# Nanobody variants against an archaeal DUF83 domain-containing protein

The starting design is a nanobody that sits against an archaeal DUF83 domain-containing protein through its CDR2 and CDR3 loops, with help from its framework.

Target: MKREIISDIYDMIRKGIENYRAATDVVTKTDIYDIIEDTFNSLLKVEDDAISVEEVSRCLREAYFERKSPMERTQKQMLEVIIQRGILNTFAKPVRGEVSIESSDDNYGKNVKIRLVGTADRVEDDCVVMFRIVKELPEIPYAEHFMQMNAYLHIFNKEEGVIAYFDNDGNEVEFIVPKNEALYKETIRRVRILHTLLKNGVVPVVEPSNMCSTCPYNELCYYPSEDKERIGFWSRGRWSELRKQGSREEKVW

Starting design: EVKLVESGGGLVQPGGSLRLSCAASGRTSSLKSIGWYRQTPGKQRDLVAGIVRDRLLIYGDSVKGRFTISRDNTKNTVYLQMNSLKPEDTAVYYCAASHKLLFFEPRIDYWGQGTQVTVSS

The two are predicted to dock like this:
């Protein structure tokens, strides 16, 4: 039962704090908050000289703000992320991978290499595995996870991946996802765009989608209606066309 | 209900080979993953190898490159070929199966009784 696993993780944290107090005599509320904040920041750290799979698999404007003007999070928000990763890490053996992407610098005519980096939850002999905790189990993989998995399939040279979703009630659903070359080309394009915009200090165009409802920057992400002609990938319906590739049978996906 | 029966265990010298078999019977058509775990006395079970959806292979880190899992679809039998055996491979080997794709404990629904493998000079 997934609810029992979550309760076990809370008990493990509580016991860890109790053992810490026995070893050091005192653990204060401030010490716990510092631990939470340090743990959270280590989970989200992205190297300045690289672009992550996660960054380009959501809205590019969100990725830009996270790099240039990161929003402050509450202790509760940080703890929720830590707990979810901790639960998932009971299954995971994370594997970091990267690939070098060549890009041209329009202003100087030089080729540059961009590091696309990411950490898969598991890399098996014949597949890549992703674990996600979600509020609602989807009927097909969520778009961002489908793009993330496809990036990992190319980075680790695997033909299929497994995405396992868990909700807070202990329900689960699993999908097999095949490699998609057209989606990978879009990922590479997004890496080049984000790299250039970060270097030049230019905010990416808007990409209105259902991801906006969970974006921490949705209140700061204002745009005039006249910019609708210059909208990004998620808003153009291109994703809907690309995800249909290879969807033939009563397959998991 | 699914029943799993292991065979092929035994005593072997270091560097030797052994082949384990697991016969699955019962309502096997709903299984999505099947494979092997092993357990040394006093320790938790370790993943050895699994087959997901009859084609996607996974292996434990300590056996990768030395062990090969395979399946005979016509006989409902799963094999574990163990080569270059080491004393550390000494354990009870359990066939395991699940109705779920991911072949990880605690997602295993059925366990065999186990077969002993001993690697010793």
């Amino acid at each position: 039962m997934k609810r029992e696993i979550i309760s076990d993780i809370y008990d493990m944290i509580r016991k860890g704090i109790e053992n810490y107090r026995a070893a050091t005599d005192v653990v204060t509320k401030t010490d716990i908050y510092d631990i939470i904040e340090d743990t959270f920041n280590s989970l989200l750290k992205v190297e300045d000289d690289a672009i992550s799979v996660e960054e380009v698999s959501r809205c590019l404007r969100e990725a830009y703000f996270e790099r240039k003007s990161p929003m402050e999070r509450t202790q509760k928000q940080m703890l929720e992320v830590i707990i979810q990763r901790g639960i998932l890490n009971t299954f995971a053996k994370p594997v970091r991978g990267e690939v070098s992407i060549e890009s041209s610098d329009d202003n100087y005519g030089k080729n540059v290499k961009i590091r696309l980096v990411g950490t898969a939850d598991r890399v098996e002999d014949d597949c890549v595995v992703m674990f996600r905790i979600v509020k609602e189990l989807p009927e097909i993989p969520y778009a961002e996870h489908f793009m993330q998995m496809n990036a990992y399939l190319h980075i680790f040279n695997k033909e299929e991946g497994v995405i396992a979703y868990f909700d807070n009630d202990g329900n689960e659903v699993e999908f097999i996802v095949p490699k998609n070359e057209a989606l990978y080309k879009e990922t590479i394009r997004r890496v080049r765009i984000l790299h250039t915009l970060l270097k030049n200090g230019v905010v990416p165009v808007v990409e209105p989608s259902n991801m906006c409802s969970t974006c921490p920057y949705n209140e700061l992400c204002y745009y005039p209606s006249e910019d609708k002609e210059r909208i990004g990938f998620w808003s153009r319906g291109r994703w809907s066309e690309l995800r249909k590739q290879g969807s033939r049978e009563e397959k998991v996906w | 209900e699914v029943k799993l029966v292991e065979s092929g265990g035994g005593l072997v010298q270091p560097g030797g080979s052994l082949r384990l078999s697991c016969a699955a019977s019962g309502r096997t058509s709903s299984l999505k993953s099947i494979g092997w775990y092993r357990q040394t006395p006093g320790k938790q079970r370790d993943l050895v190898a699994g087959i997901v959806r009859d084609r996607l292979l996974i292996y434990g880190d300590s056996v990768k490159g030395r062990f090969t899992i395979s399946r005979d679809n016509t006989k409902n039998t799963v094999y574990l070929q163990m080569n270059s055996l080491k004393p550390e491979d000494t354990a009870v080997y359990y066939c395991a199966a699940s109705h779920k794709l991911l072949f990880f404990e605690p997602r295993i629904d059925y366990w065999g009784q186990g077969t002993q493998v001993t690697v010793s000079s």

Numbering is sequential along each chain and follows no antibody scheme. CDR2 runs along the target's acidic loop from Glu124 to Asp126. CDR3 lays Leu101 and Leu102 on a hydrophobic strand surface, while its Lys100 and Arg107 pair with nearby target glutamates. All structures and binding outcomes here are computed, and none has been checked by experiment.

Each round mutates the working design, the best nanobody so far, and is compared with it.

1. Q: Does mutating arginine 53 to methionine and leucine 101 to histidine damage the interface?

A: Yes, predicted binding suffers greatly. Binder Arg53 touches target Ile176, and binder Leu101 rests against target Val162, Glu174 and Ile176, but the variant cannot be placed reliably. Polar histidine may suit this largely hydrophobic patch poorly, though neither mutation is tested alone.

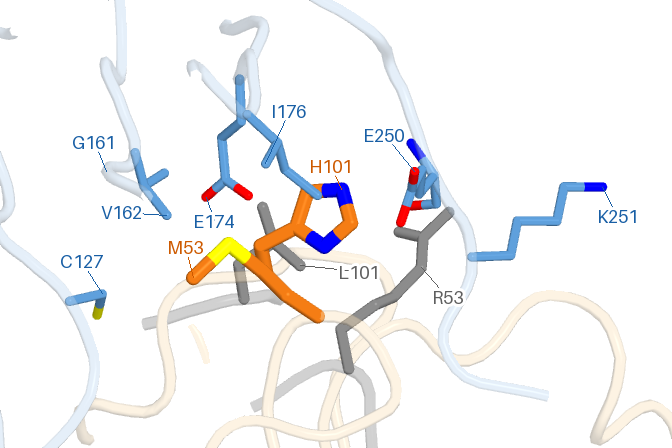
Leucine 101 to histidine and arginine 53 to methionine, with old side chains gray, new ones orange, and target residues including Val162, Glu174 and Ile176 blue. Throughout, dashed lines are the polar contacts of just the one model drawn; only those that persist from model to model count as bonds in the text.

2. Q: What affinity change is expected from leucine 101 to lysine with arginine 107 to isoleucine?

A: A large predicted decrease, with no dependable pose. Lysine brings charge to the leucine's hydrophobic site, and isoleucine cannot make the arginine's salt bridges to target Glu172 and Glu174. Either could be responsible.

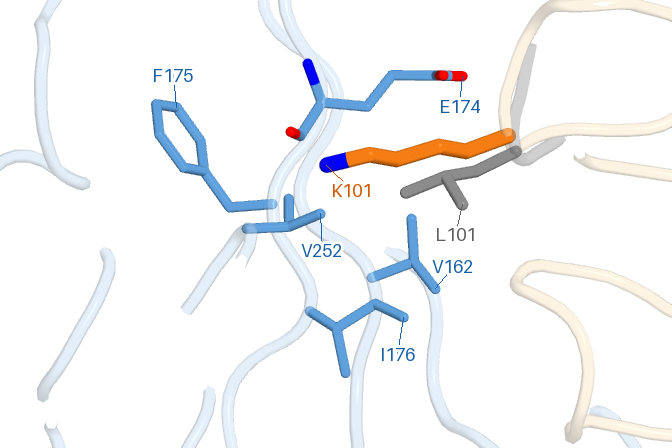
Leucine 101 to lysine, laid onto the earlier pose near target Val162, Glu174 and Ile176.

3. Q: How does arginine 55 to lysine with leucine 102 to isoleucine affect affinity?

A: Predicted affinity decreases. Binder Arg55 pairs with target Glu160, and binder Leu102 nestles among target Val129, Phe131, Val162 and Ala164. The variant's placement is uncertain, but since both mutations preserve chemical class, reach or shape probably matters at one site or both.

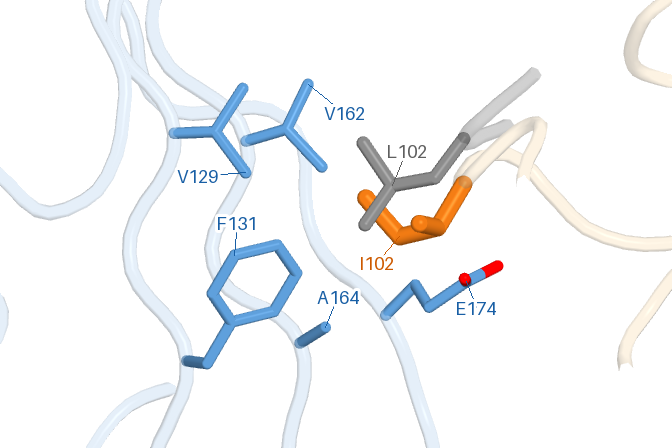
Leucine 102 to isoleucine among target Val129, Phe131, Val162 and Ala164.

4. Q: What is the predicted binding consequence of arginine 107 to serine?

A: Decline. The arginine lies against target Phe166 and bridges to Glu172 and Glu174. No trustworthy pose emerges for serine, which is presumably too short to reach these partners and lacks the complementary charge.

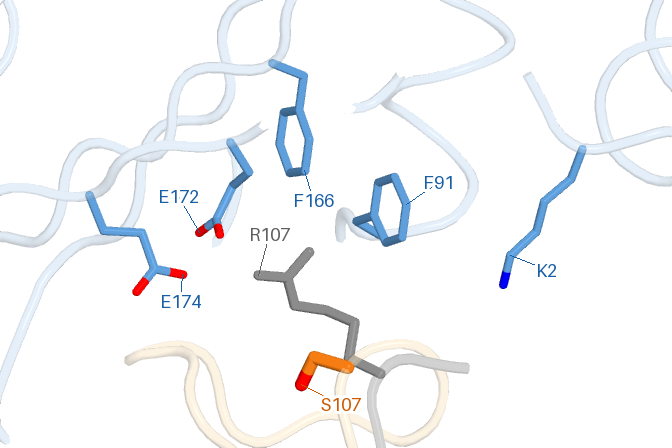
Arginine 107 to serine near target Phe166, Glu172 and Glu174.

5. Q: Would leucine 57 to lysine with phenylalanine 104 to serine bind better or worse than the working design?

A: Neither; predicted binding is about the same, and the mutations are not kept. Binder Lys57 retains the hydrogen bonds to target Asp126, plausibly because they use the binder's backbone. Binder Ser104 loses the ring's contacts with target Arg122 and Phe131, at no evident net cost.

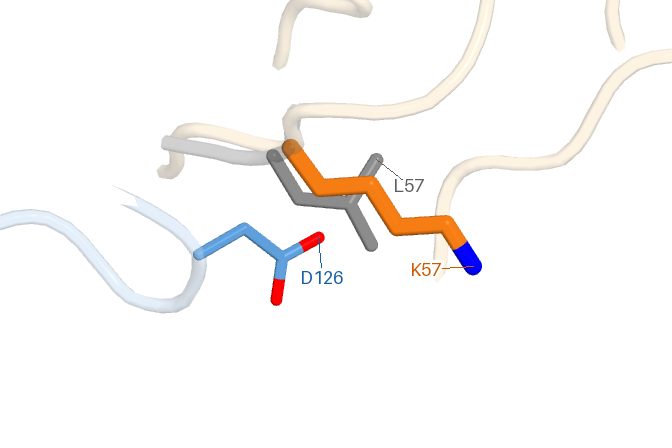
Leucine 57 to lysine beside target Asp126.

6. Q: Does lysine 100 to isoleucine harm the interface?

A: Yes, binding is predicted to suffer. The lysine forms a salt bridge with target Glu172, whereas the variant has no reliable placement. Lost charge may contribute, but so may putting a branched, nonpolar side chain beside an acidic surface.

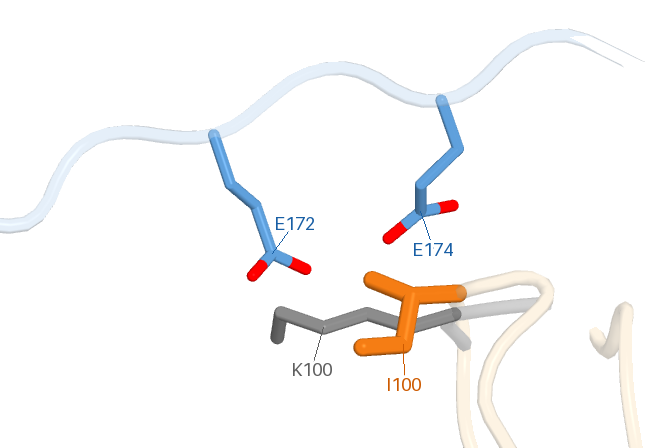
Lysine 100 to isoleucine near target Glu172 and Glu174.

7. Q: What is the expected affinity change for leucine 101 to glutamate?

A: A large predicted decrease. The variant's contacts are uncertain, but a carboxylate would likely fit poorly against target Val162 and Ile176 and repel Glu174. This single mutation shows that position 101 is sensitive in its own right.

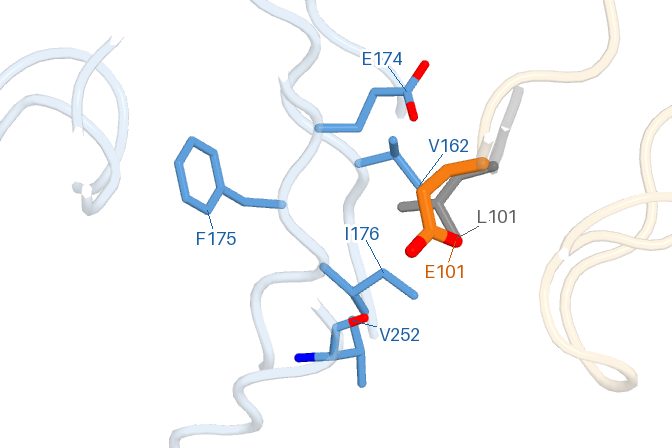
Leucine 101 to glutamate near target Val162, Glu174 and Ile176.

8. Q: What effect does lysine 100 to histidine have on affinity?

A: Computed affinity falls sharply, and no convincing pose remains. Mostly neutral histidine is unlikely to reproduce the salt bridge to target Glu172, and its rigid ring may be hard to accommodate where flexible lysine fits.

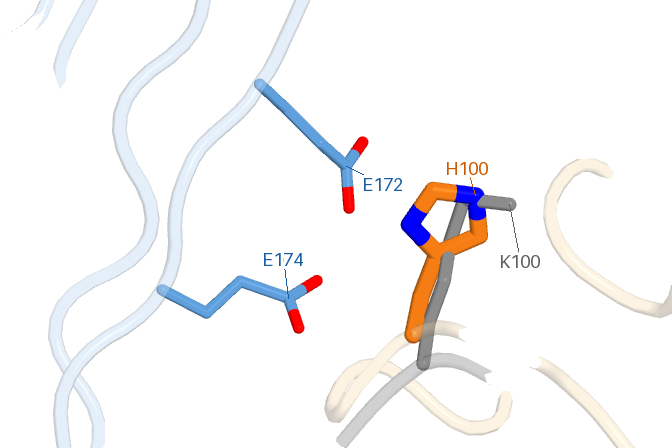
Lysine 100 to histidine near target Glu172 and Glu174.

9. Q: Which verdict describes the predicted binding consequence of arginine 53 to glutamine?

A: Improvement, and Gln53 joins the working design. Both side chains lean on target Ile176, so the contacts do not explain the gain. A neutral amide may simply sit more comfortably beside that hydrophobic residue.

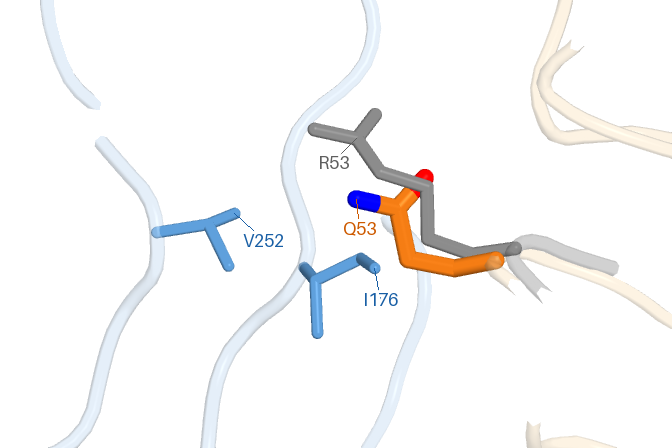
Arginine 53 to glutamine near target Ile176 and Val252.

10. Q: Would tyrosine 59 to histidine with phenylalanine 104 to tyrosine bind better or worse than the working design?

A: Better, by prediction, and both are carried forward. Binder His59 keeps the contact with target Asp125 and adds hydrogen bonds to it. Binder Tyr104 stays against target Arg122 and Phe131, loses touch with Phe91 in this model, and gains hydrogen bonds to Arg122 and Glu124. Both seem to suit this charged loop, so neither earns sole credit.

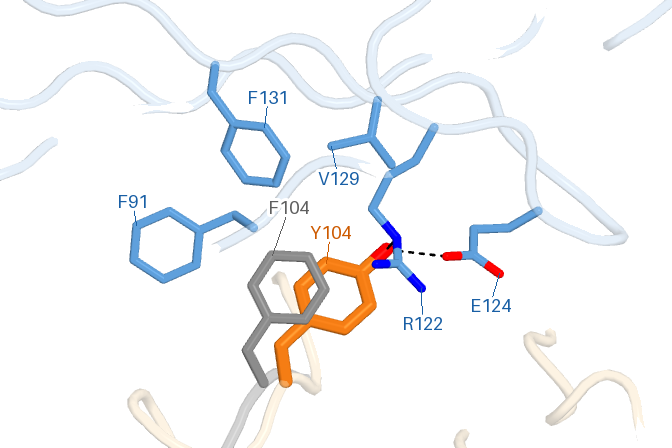
Phenylalanine 104 to tyrosine among target Phe91, Arg122, Glu124 and Phe131.

11. Q: Does leucine 56 to methionine with lysine 100 to glycine damage the interface?

A: No, predicted binding benefits, and both enter the working design. Binder Met56 keeps target Asp126 and Glu160 and also reaches Cys127, Val162 and Ile176. Binder Gly100 gives up the salt bridge to target Glu172 and only grazes Glu174. Nearby, binder Arg107 settles against target Glu172, while binder Leu102 picks up target Ala164 but loses Val129, Val162 and its backbone hydrogen bond to Glu174. Methionine's reach may outweigh these losses, or glycine may let CDR3 adjust as isoleucine and histidine cannot.

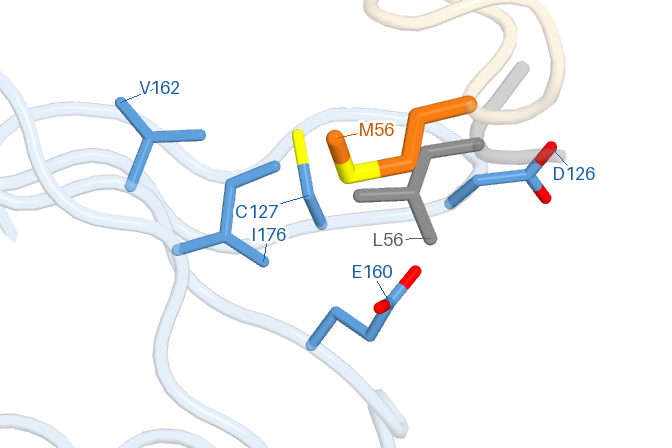
Leucine 56 to methionine among target Asp126, Cys127, Glu160, Val162 and Ile176.

12. Q: What change in affinity is expected for arginine 55 to tyrosine?

A: A steep predicted drop, with no dependable pose. Tyrosine cannot replace the salt bridge to target Glu160. Since the lysine-containing variant also declines, arginine's shape may count alongside its charge.

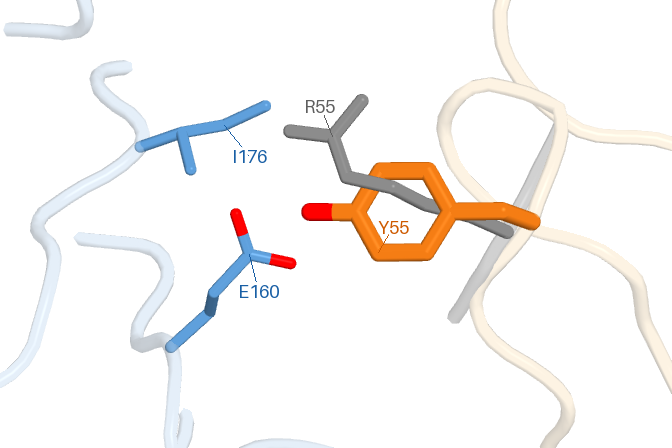
Arginine 55 to tyrosine, laid onto the earlier pose near target Glu160 and Ile176.

13. Q: How does affinity respond to isoleucine 58 to asparagine with tyrosine 104 to glutamine?

A: Predicted affinity decreases greatly, and the variant's placement is unclear. In the working design, Ile58 touches target Glu124, while binder Tyr104 contacts target Phe91 and Phe131 and hydrogen-bonds to Arg122 and Glu124. Losing the ring may hurt, but the tolerance of serine there in round 5 casts suspicion on position 58 too.

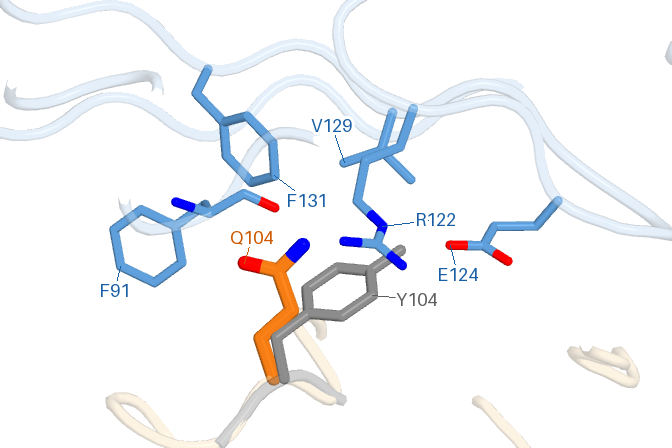
Tyrosine 104 to glutamine, laid onto the earlier pose near target Phe91, Arg122, Glu124 and Phe131.

14. Q: What is predicted for binding after isoleucine 58 to arginine with leucine 101 to tyrosine?

A: Decline, and a large one. Binder Arg58 gains a salt bridge to target Glu124 but approaches the like-charged Arg122. Binder Tyr101 keeps the leucine's contacts and adds target Val252. Among other shifts, binder Met56 loses target Glu160 and Val162, and binder Tyr104 no longer rests against target Glu124. Repulsion or crowding may outweigh the new contacts.

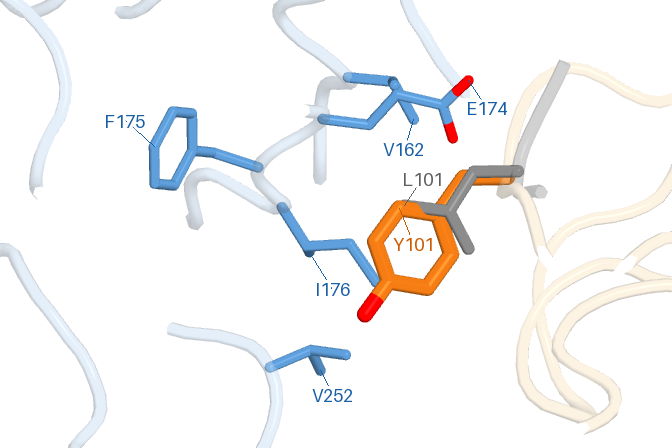
Leucine 101 to tyrosine near target Val162, Glu174, Ile176 and Val252.

The best design overall comes from round 11 and carries Gln53, Met56, His59, Gly100 and Tyr104. It is predicted to bind far better than the start, with a confidently modelled interface.

Final design: EVKLVESGGGLVQPGGSLRLSCAASGRTSSLKSIGWYRQTPGKQRDLVAGIVQDRMLIHGDSVKGRFTISRDNTKNTVYLQMNSLKPEDTAVYYCAASHGLLFYEPRIDYWGQGTQVTVSS

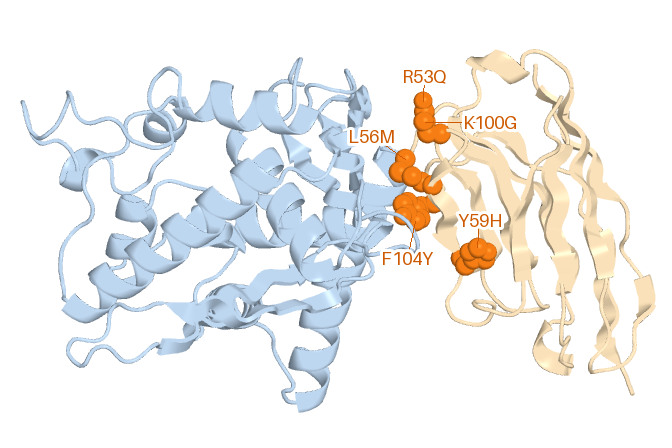
The whole final complex, with the target pale blue, the binder pale orange and side chains that differ from the start as orange spheres.

On the target's hydrophobic strands, the predictions favor leucines at binder positions 101 and 102, with flexible Met56 and neutral Gln53 alongside. At its charged loop, they favor the binder's hydrogen-bonding His59 and Tyr104, tested together, and retaining Ile58, while position 57 appears to contribute mainly backbone. They also favor binder Arg55 and Arg107 opposite target Glu160 and Glu172. The framework salt bridges from Asp61 and Lys64 persist but are untested.

The predictions argue against charged or aromatic replacements at binder position 101, although only glutamate is tested alone, and against giving up either Arg55 or Arg107. At position 100, they disfavor isoleucine and histidine but accept glycine in company with Met56.